Q: Here are a target, a carrier domain-containing protein from Actinokineospora, and a nanobody designed against it.
Target sequence: MSFDEWKPVLVSIGLSEDEVTPEATREEAGLDSLALMELSLVLRQRFGVVVTDEEMHEATTVAEVVELVDARRAG
Starting nanobody: QVKLEESGGGLVQAGGSLRLSCAASERISSRYGMAWFRQAPGAEREFVAVISLSRGRTYYADSVKGRFTISRDNAKVTVYLQMNNLKREDTAVYFCAVMNLFKGPLTVENVDYWGQGTQVTVSS

The two are predicted to dock like this:
Amino acid sequence: MSFDEWKPVLVSIGLSEDEVTPEATREEAGLDSLALMELSLVLRQRFGVVVTDEEMHEATTVAEVVELVDARRAG
Amino acid sequence: QVKLEESGGGLVQAGGSLRLSCAASERISSRYGMAWFRQAPGAEREFVAVISLSRGRTYYADSVKGRFTISRDNAKVTVYLQMNNLKREDTAVYFCAVMNLFKGPLTVENVDYWGQGTQVTVSS
Repeated sequence: MSFDEWKPVLVSIGLSEDEVTPEATREEAGLDSLALMELSLVLRQRFGVVVTDEEMHEATTVAEVVELVDARRAG
Repeated sequence: QVKLEESGGGLVQAGGSLRLSCAASERISSRYGMAWFRQAPGAEREFVAVISLSRGRTYYADSVKGRFTISRDNAKVTVYLQMNNLKREDTAVYFCAVMNLFKGPLTVENVDYWGQGTQVTVSS
């Protein structure tokens, strides 16, 4: 899935649509520990994707989070 | 540099309620959350609850879900922990904490500032 296809998922957990860009840092987009915990749950329940919030903490940008998630979806 | 002042601890019977307060000495950046941890005698300090300062998102340890509620006062940099249906296992020193929510998991290693603690004792 592309970044644009993942973006609605990020918005669904409460991130602002205009702050969610590939170049944004997690801090700029509001992807903190709590958001990542909710994202981890949504990924598992809605998409069958297993990625922990701890794994996503290693990413610096939103693009890096999406890349990790999409790689796990493909596996 | 940031000072945290807890209040509201005390002795309460099982099934009872207490409300803890924590006031910060100064404004705290939105990248942080304000949290409660607790330490029972002979145990390690453990996470209880957190509220983000940016969006007010909350998270609770499984042992307190449905019984404890964390909240904040937007006019004052003050965080509350409403503790209902208290059990003997909730007996502990409760610590207010400020933690950087972008560093990692909700553990003691990621806390930047601690309060002095307030004792909560739950009796039969």
How does the nanobody sit on the target?

A: Structures and binding effects here are all computed, taken from how a structure prediction model scores the interface; none is measured. Numbers run sequentially along each chain, so they aren't a standard antibody scheme.

The modelled site on the target combines a greasy patch, L34 and M37, with acids such as E19, E27, E38 and E54. From the binder's CDR1, R31 forms a salt bridge with target E27. In CDR2, V50 packs on L34, Y59 on M37, and R55 and R57 reach E19 and E38. CDR3 does much of the rest: L101 and F102 lie along target residues R26 to L34, G104 hydrogen-bonds to S33 through its backbone, and L106 covers L34 and M37.

Q: Trial 1 makes two mutations in CDR3, K103P and N110S. What were those residues doing?

A: Little directly: K103 only grazes target H57, and N110 has no steady contact. Even so, the pair is predicted to impair binding strongly, and the model no longer places either residue with confidence. The lost contacts are too slight to explain this. Proline's stiffness may disturb the loop, but the trial can't separate the two mutations.

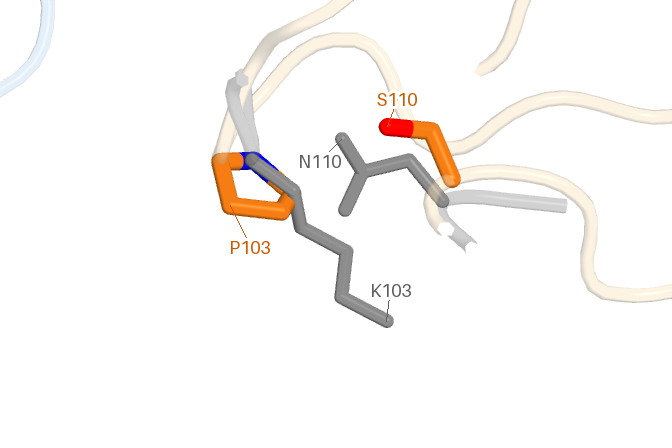
Close-up of K103P and N110S, with the old side chains in gray and the new ones in orange; no target residue is close enough to be drawn. These views use one predicted model apiece and draw its polar contacts as dashes; a bond that most other predictions lack is treated as absent in the text.

Q: Trial 2 returns to the starting design, still the incumbent, and tries L101E. What does L101 touch?

A: It packs on target D32 and L34, and its backbone hydrogen-bonds with S33. L101E is predicted to impair binding strongly, with no reliable placement for the new residue. A likely reason is charge: glutamate swaps a greasy side chain for an acid, right beside the acidic D32.

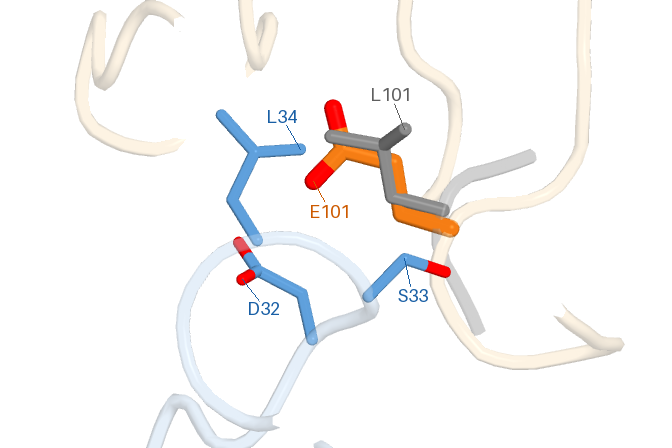
Close-up of L101E beside target residues D32, S33 and L34.

Q: Trial 3 puts two histidines into the same incumbent, F102H and K103H. What is at stake?

A: Mostly F102, which packs on target R26, E27, L31 and D32 while its backbone hydrogen-bonds to R26. K103 only skims H57. Together the mutations are predicted to impair binding strongly, and neither histidine is placed with confidence. Histidine's smaller, more polar ring may be a poor stand-in for phenylalanine, though the pair leaves the blame unassigned.

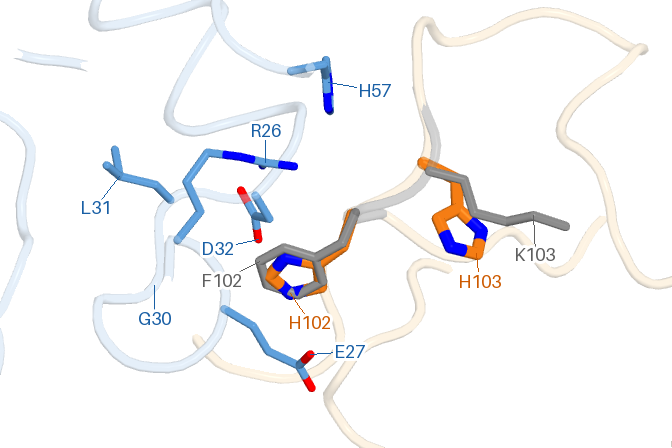
Close-up of F102H and K103H near target residues R26, E27, L31, D32 and H57.

Q: Trial 4 joins the two loops: R57F in CDR2 and G104N in CDR3, again on the starting design. What do they replace?

A: R57 makes a salt bridge with target E38, hydrogen-bonds to the backbone of I13 and packs on L34 and A35. G104 offers a backbone hydrogen bond to S33. This pair, too, is predicted to impair binding, though less severely than the earlier changes. F57 still packs on L34 and A35, and adds G14, but it can't replace the arginine's charge. N104 packs on H57 without the bond to S33. Either loss could contribute.

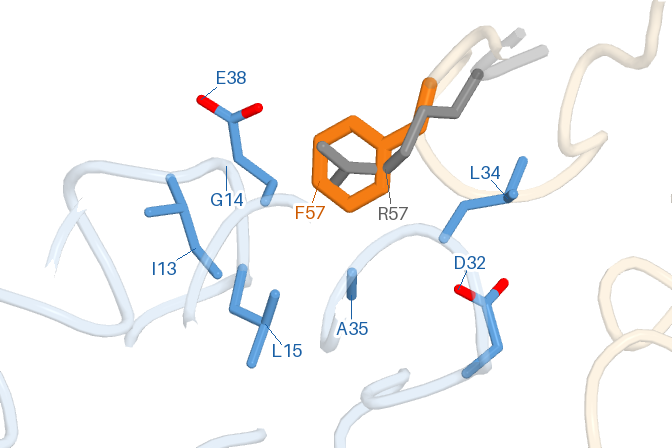
Close-up of R57F near target residues I13, G14, L34, A35 and E38.

Q: Trial 5 changes two CDR2 positions of that same incumbent, V50R and R55K. What did they hold?

A: V50 packs on target L34; R55 pairs with E19 and hydrogen-bonds to the backbone of G14. The double mutation is predicted to impair binding strongly, and both new residues lose a dependable position. R55K at least keeps the positive charge, whereas V50R sets a large charged side chain against a greasy neighbor. That makes V50R the likelier culprit, but this isn't isolated.

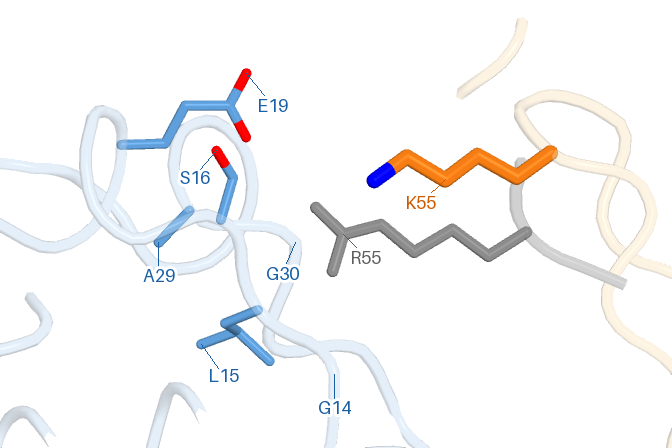
Close-up of R55K near target residues G14, E19 and G30.

Q: Trial 6 is a single mutation of the starting design, F102Y. How much can one hydroxyl matter?

A: F102 packs on target R26, E27, L31 and D32, with a backbone bond to R26. F102Y is predicted to improve binding, so it becomes the incumbent. Y102 keeps every one of those contacts, and G104 gains a backbone hydrogen bond to H57. Perhaps the ring's added polarity suits its charged surroundings.

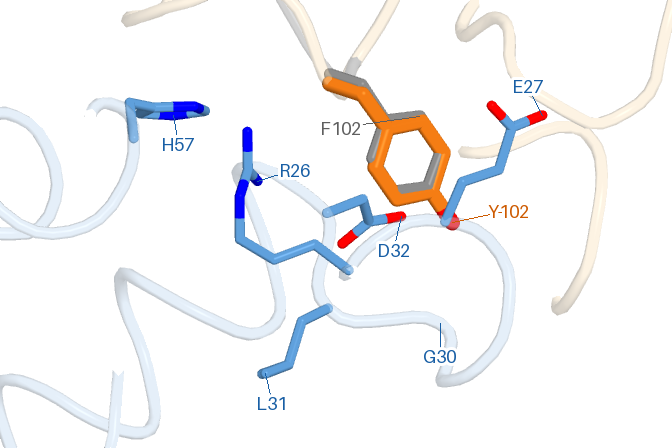
Close-up of F102Y among target residues R26, E27, L31, D32 and H57.

Q: Starting from the design with Y102, trial 7 makes L53M and Y102L. Does that position need a ring?

A: L53 has no steady contact with the target, so Y102 is the one with contacts to lose. The pair is predicted to impair binding strongly. M53 still touches nothing steadily. L102 keeps the backbone bond to R26 and packs on E27 and D32, but no longer on R26 or L31; G104 also loses H57, and P105 loses E54. Leucine probably covers less surface than the aromatic ring.

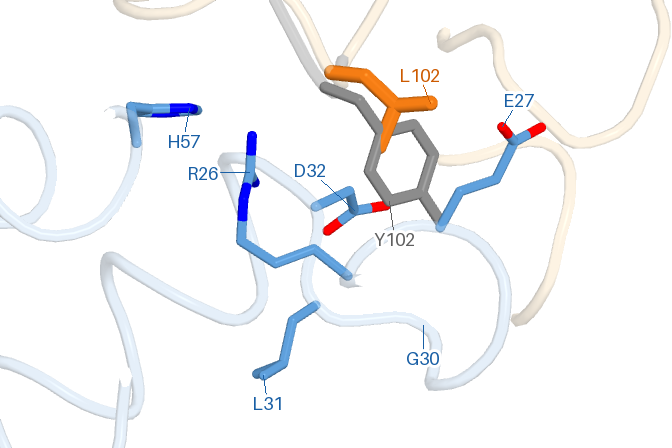
Close-up of Y102L near target residues R26, E27, L31, D32 and H57.

Q: Trial 8 goes back to the Y102 incumbent and tries L101Y. Might an aromatic ring work here instead?

A: In this model L101 packs on target D32 and bonds with S33 through its backbone. L101Y is predicted to impair binding strongly, and the tyrosine has no trustworthy placement. Its bulk may be too much for the space leucine fills.

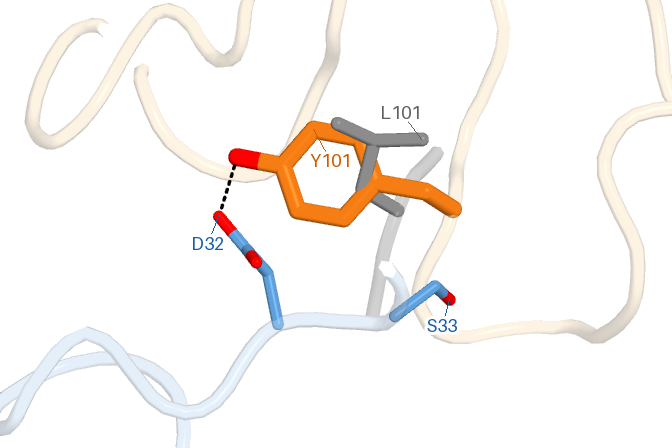
Close-up of L101Y beside target residues D32 and S33.

Q: Trial 9 tests Y102H by itself on the same incumbent. What does histidine do without a partner mutation?

A: Y102 has the packing on R26, E27, L31 and D32 described above. Y102H alone is predicted to impair binding strongly, and confidence in the placement is lost. Being aromatic is evidently not enough; histidine's smaller ring may fill the space less well.

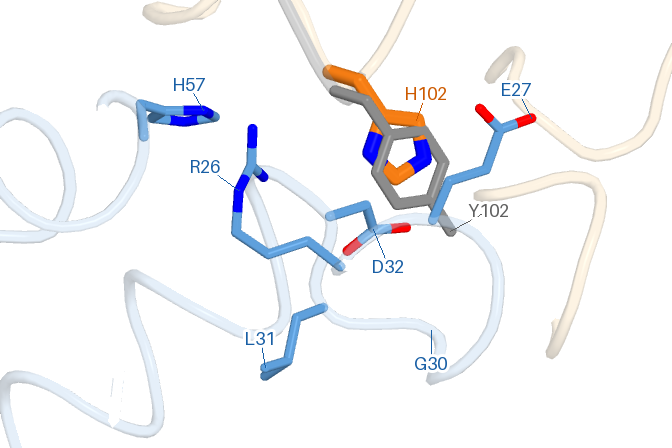
Close-up of Y102H near target residues R26, E27, L31, D32 and H57.

Q: Trial 10 alters CDR2 of the Y102 incumbent with R57K and Y59L. What do they replace?

A: R57 pairs with target E38, bonds to the backbone of I13 and packs on L34; Y59 packs on M37. Together the mutations are predicted to improve binding, and both are carried forward. K57 retains all of R57's contacts, while L59 packs on L34 as well as M37. Leucine's greasy side chain fits that patch, though the gain can't be credited to either mutation alone.

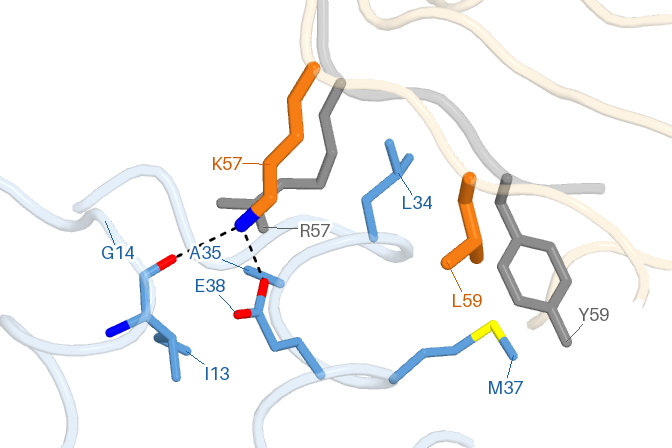
Close-up of R57K and Y59L near target residues I13, L34, M37 and E38.

Q: Trial 11 adds T58Q to this new incumbent. Is there anything there to gain?

A: T58 only brushes target L34. T58Q is predicted to leave binding about the same, so the incumbent stands. Q58 touches L34 just as lightly, which fits the flat result.

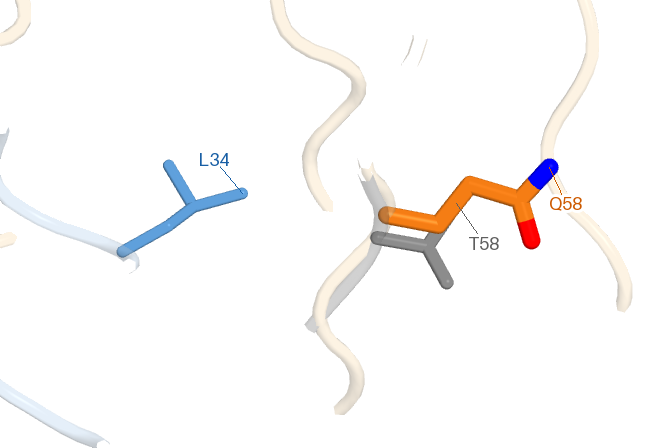
Close-up of T58Q near target residue L34.

Q: Trial 12 leaves T58 in place and makes S52T in CDR2 and T107R in CDR3. What were the old residues doing?

A: S52 lightly touches target D32, and T107 has no steady contact. The pair is predicted to improve binding and becomes the incumbent. T52 now packs on L34, and R107 forms a salt bridge with E54, a natural match of opposite charges. Two contacts vanish, K57's bond to I13 and L101's packing on D32. The mutations' shares remain unknown.

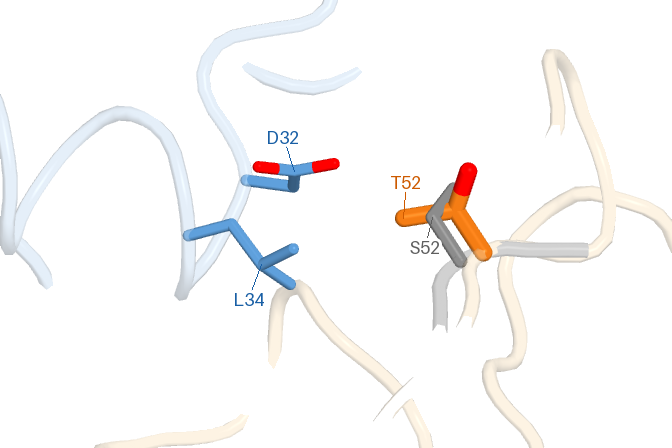
Close-up of S52T near target residues D32 and L34.

Q: Trial 13 strips a side chain from that incumbent with L106G. What does L106 cover?

A: It packs on target S33 and M37. L106G is predicted to impair binding strongly, and the loop position becomes uncertain. Glycine has no side chain with which to cover M37, and its flexibility may also unsettle the loop.

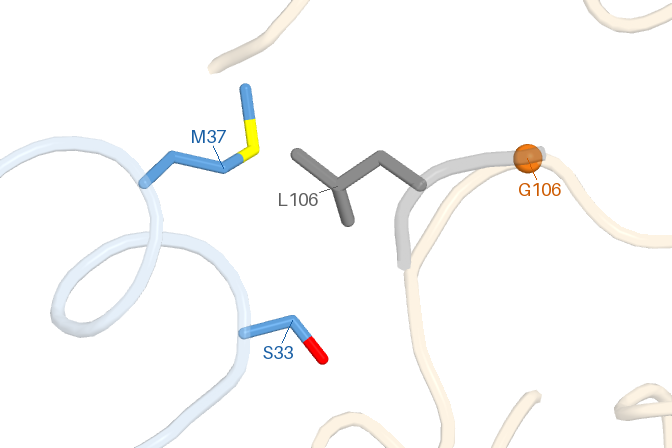
Close-up of L106G near target residues S33 and M37.

Q: Trial 14 tries P105L on the same incumbent. Could a longer greasy side chain reach further?

A: P105 packs on target E54 and H57. L105 does reach further, adding D53, yet the mutation is predicted to impair binding strongly. Y102 gains packing on G30, while L101 loses L34. The contacts don't fully explain so large a drop; losing proline's stiffness may matter.

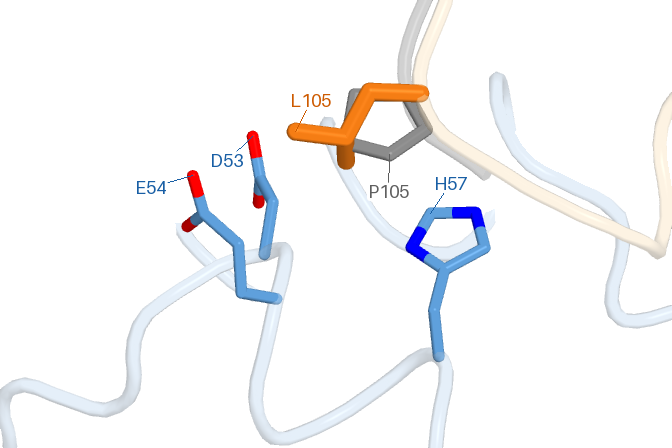
Close-up of P105L near target residues D53, E54 and H57.

Q: Trial 15 changes neighbors in the incumbent, L101V and Y102L. Which contacts are exposed to change?

A: L101 packs on target L34 and bonds with S33 through its backbone; Y102 packs on R26, E27, L31 and D32. The pair is predicted to impair binding strongly. V101 keeps its predecessor's contacts, but L102 again misses R26 and L31, and R31 loses its salt bridge with E27. R107 gains one with D53, which doesn't compensate. The smaller reach of L102 is a plausible cause, not a proven one.

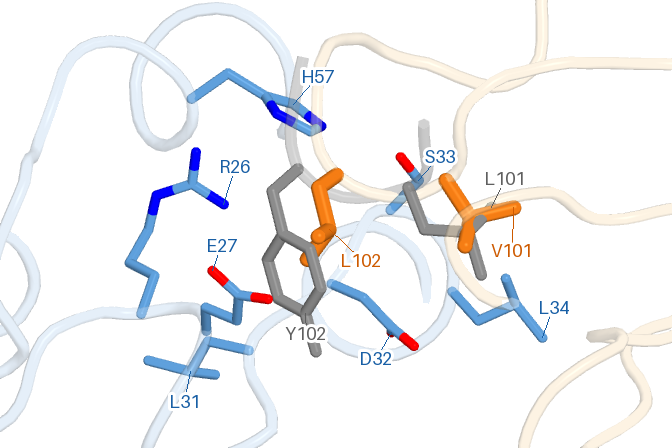
Close-up of L101V and Y102L near target residues R26, E27, L31, D32, S33 and L34.

Q: Trial 16 tests G104N alone on the incumbent. What does a glycine contribute?

A: Its backbone hydrogen-bonds to target S33 and H57. G104N is predicted to impair binding strongly, with no confident placement for the asparagine. A side chain may simply crowd a spot where glycine has none.

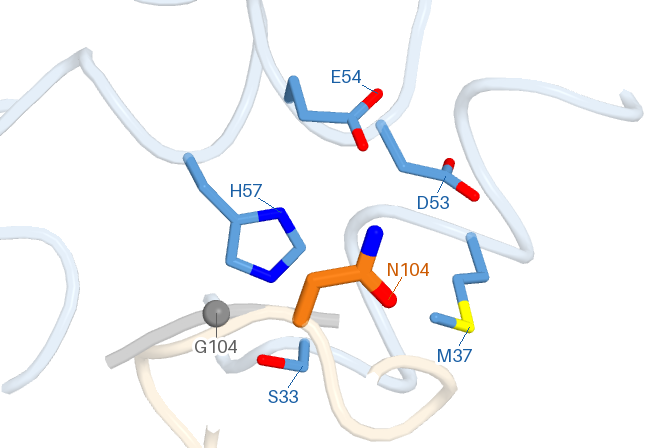
Close-up of G104N near target residues S33, D53, E54 and H57.

Q: Trial 17 combines K57R with G104D, still on the incumbent from trial 12. What do the old residues touch?

A: K57 packs on target L34, and G104 has the two backbone bonds just described. The pair is predicted to impair binding strongly. R57 trades L34 for a salt bridge with D32, and D104 keeps both backbone bonds. The contacts therefore don't explain the size of the loss, though an acid near D53 and E54 could be unfavorable.

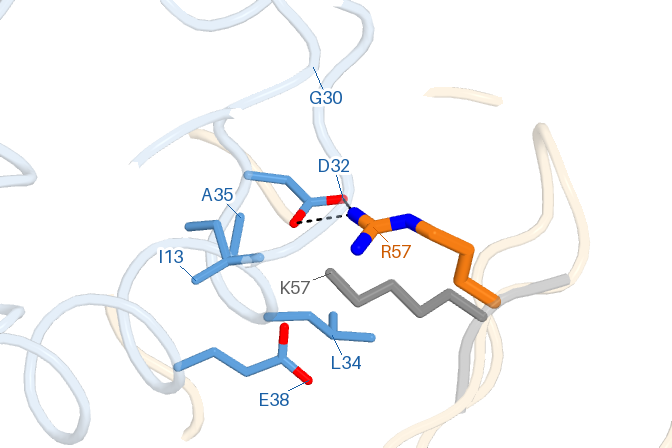
Close-up of K57R near target residues D32, L34, A35 and E38.

Q: So which design ends up on top?

A: The incumbent from trial 12, which carries F102Y, R57K, Y59L, S52T and T107R. It is predicted to bind far better than the starting nanobody, though whether it binds in reality is unknown.
Final nanobody: QVKLEESGGGLVQAGGSLRLSCAASERISSRYGMAWFRQAPGAEREFVAVITLSRGKTLYADSVKGRFTISRDNAKVTVYLQMNNLKREDTAVYFCAVMNLYKGPLRVENVDYWGQGTQVTVSS

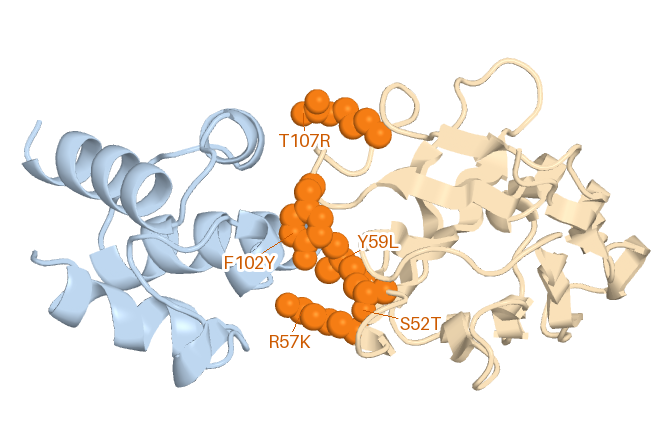
The whole final complex, with the target in pale blue, the binder in pale orange and the side chains that differ from the start as orange spheres.

Q: What does this target want from a binder?

A: The predictions favor greasy side chains over target L34 and M37. Leucine serves at 101, where glutamate and tyrosine both fail; valine there was tried only alongside Y102L. L106 needs its side chain, V50 is best left alone, and L59 and T52 appear in improved designs, each with a partner mutation.

Position 102 favors a large aromatic ring against R26, E27, L31 and D32: tyrosine ahead of phenylalanine, with histidine poor and leucine poor in both pairs that included it.

Around this patch, positive charge suits the target's acids: R31 with E27, R55 with E19, R107 with E54. At 57, lysine sits in the best design, but its advantage over arginine was never isolated.

The turn of CDR3 tolerates little. Keep G104, since asparagine alone fails there, and keep P105. Avoid acids facing the target's acidic surface, and avoid altering K103 and N110 together, even though they touch almost nothing.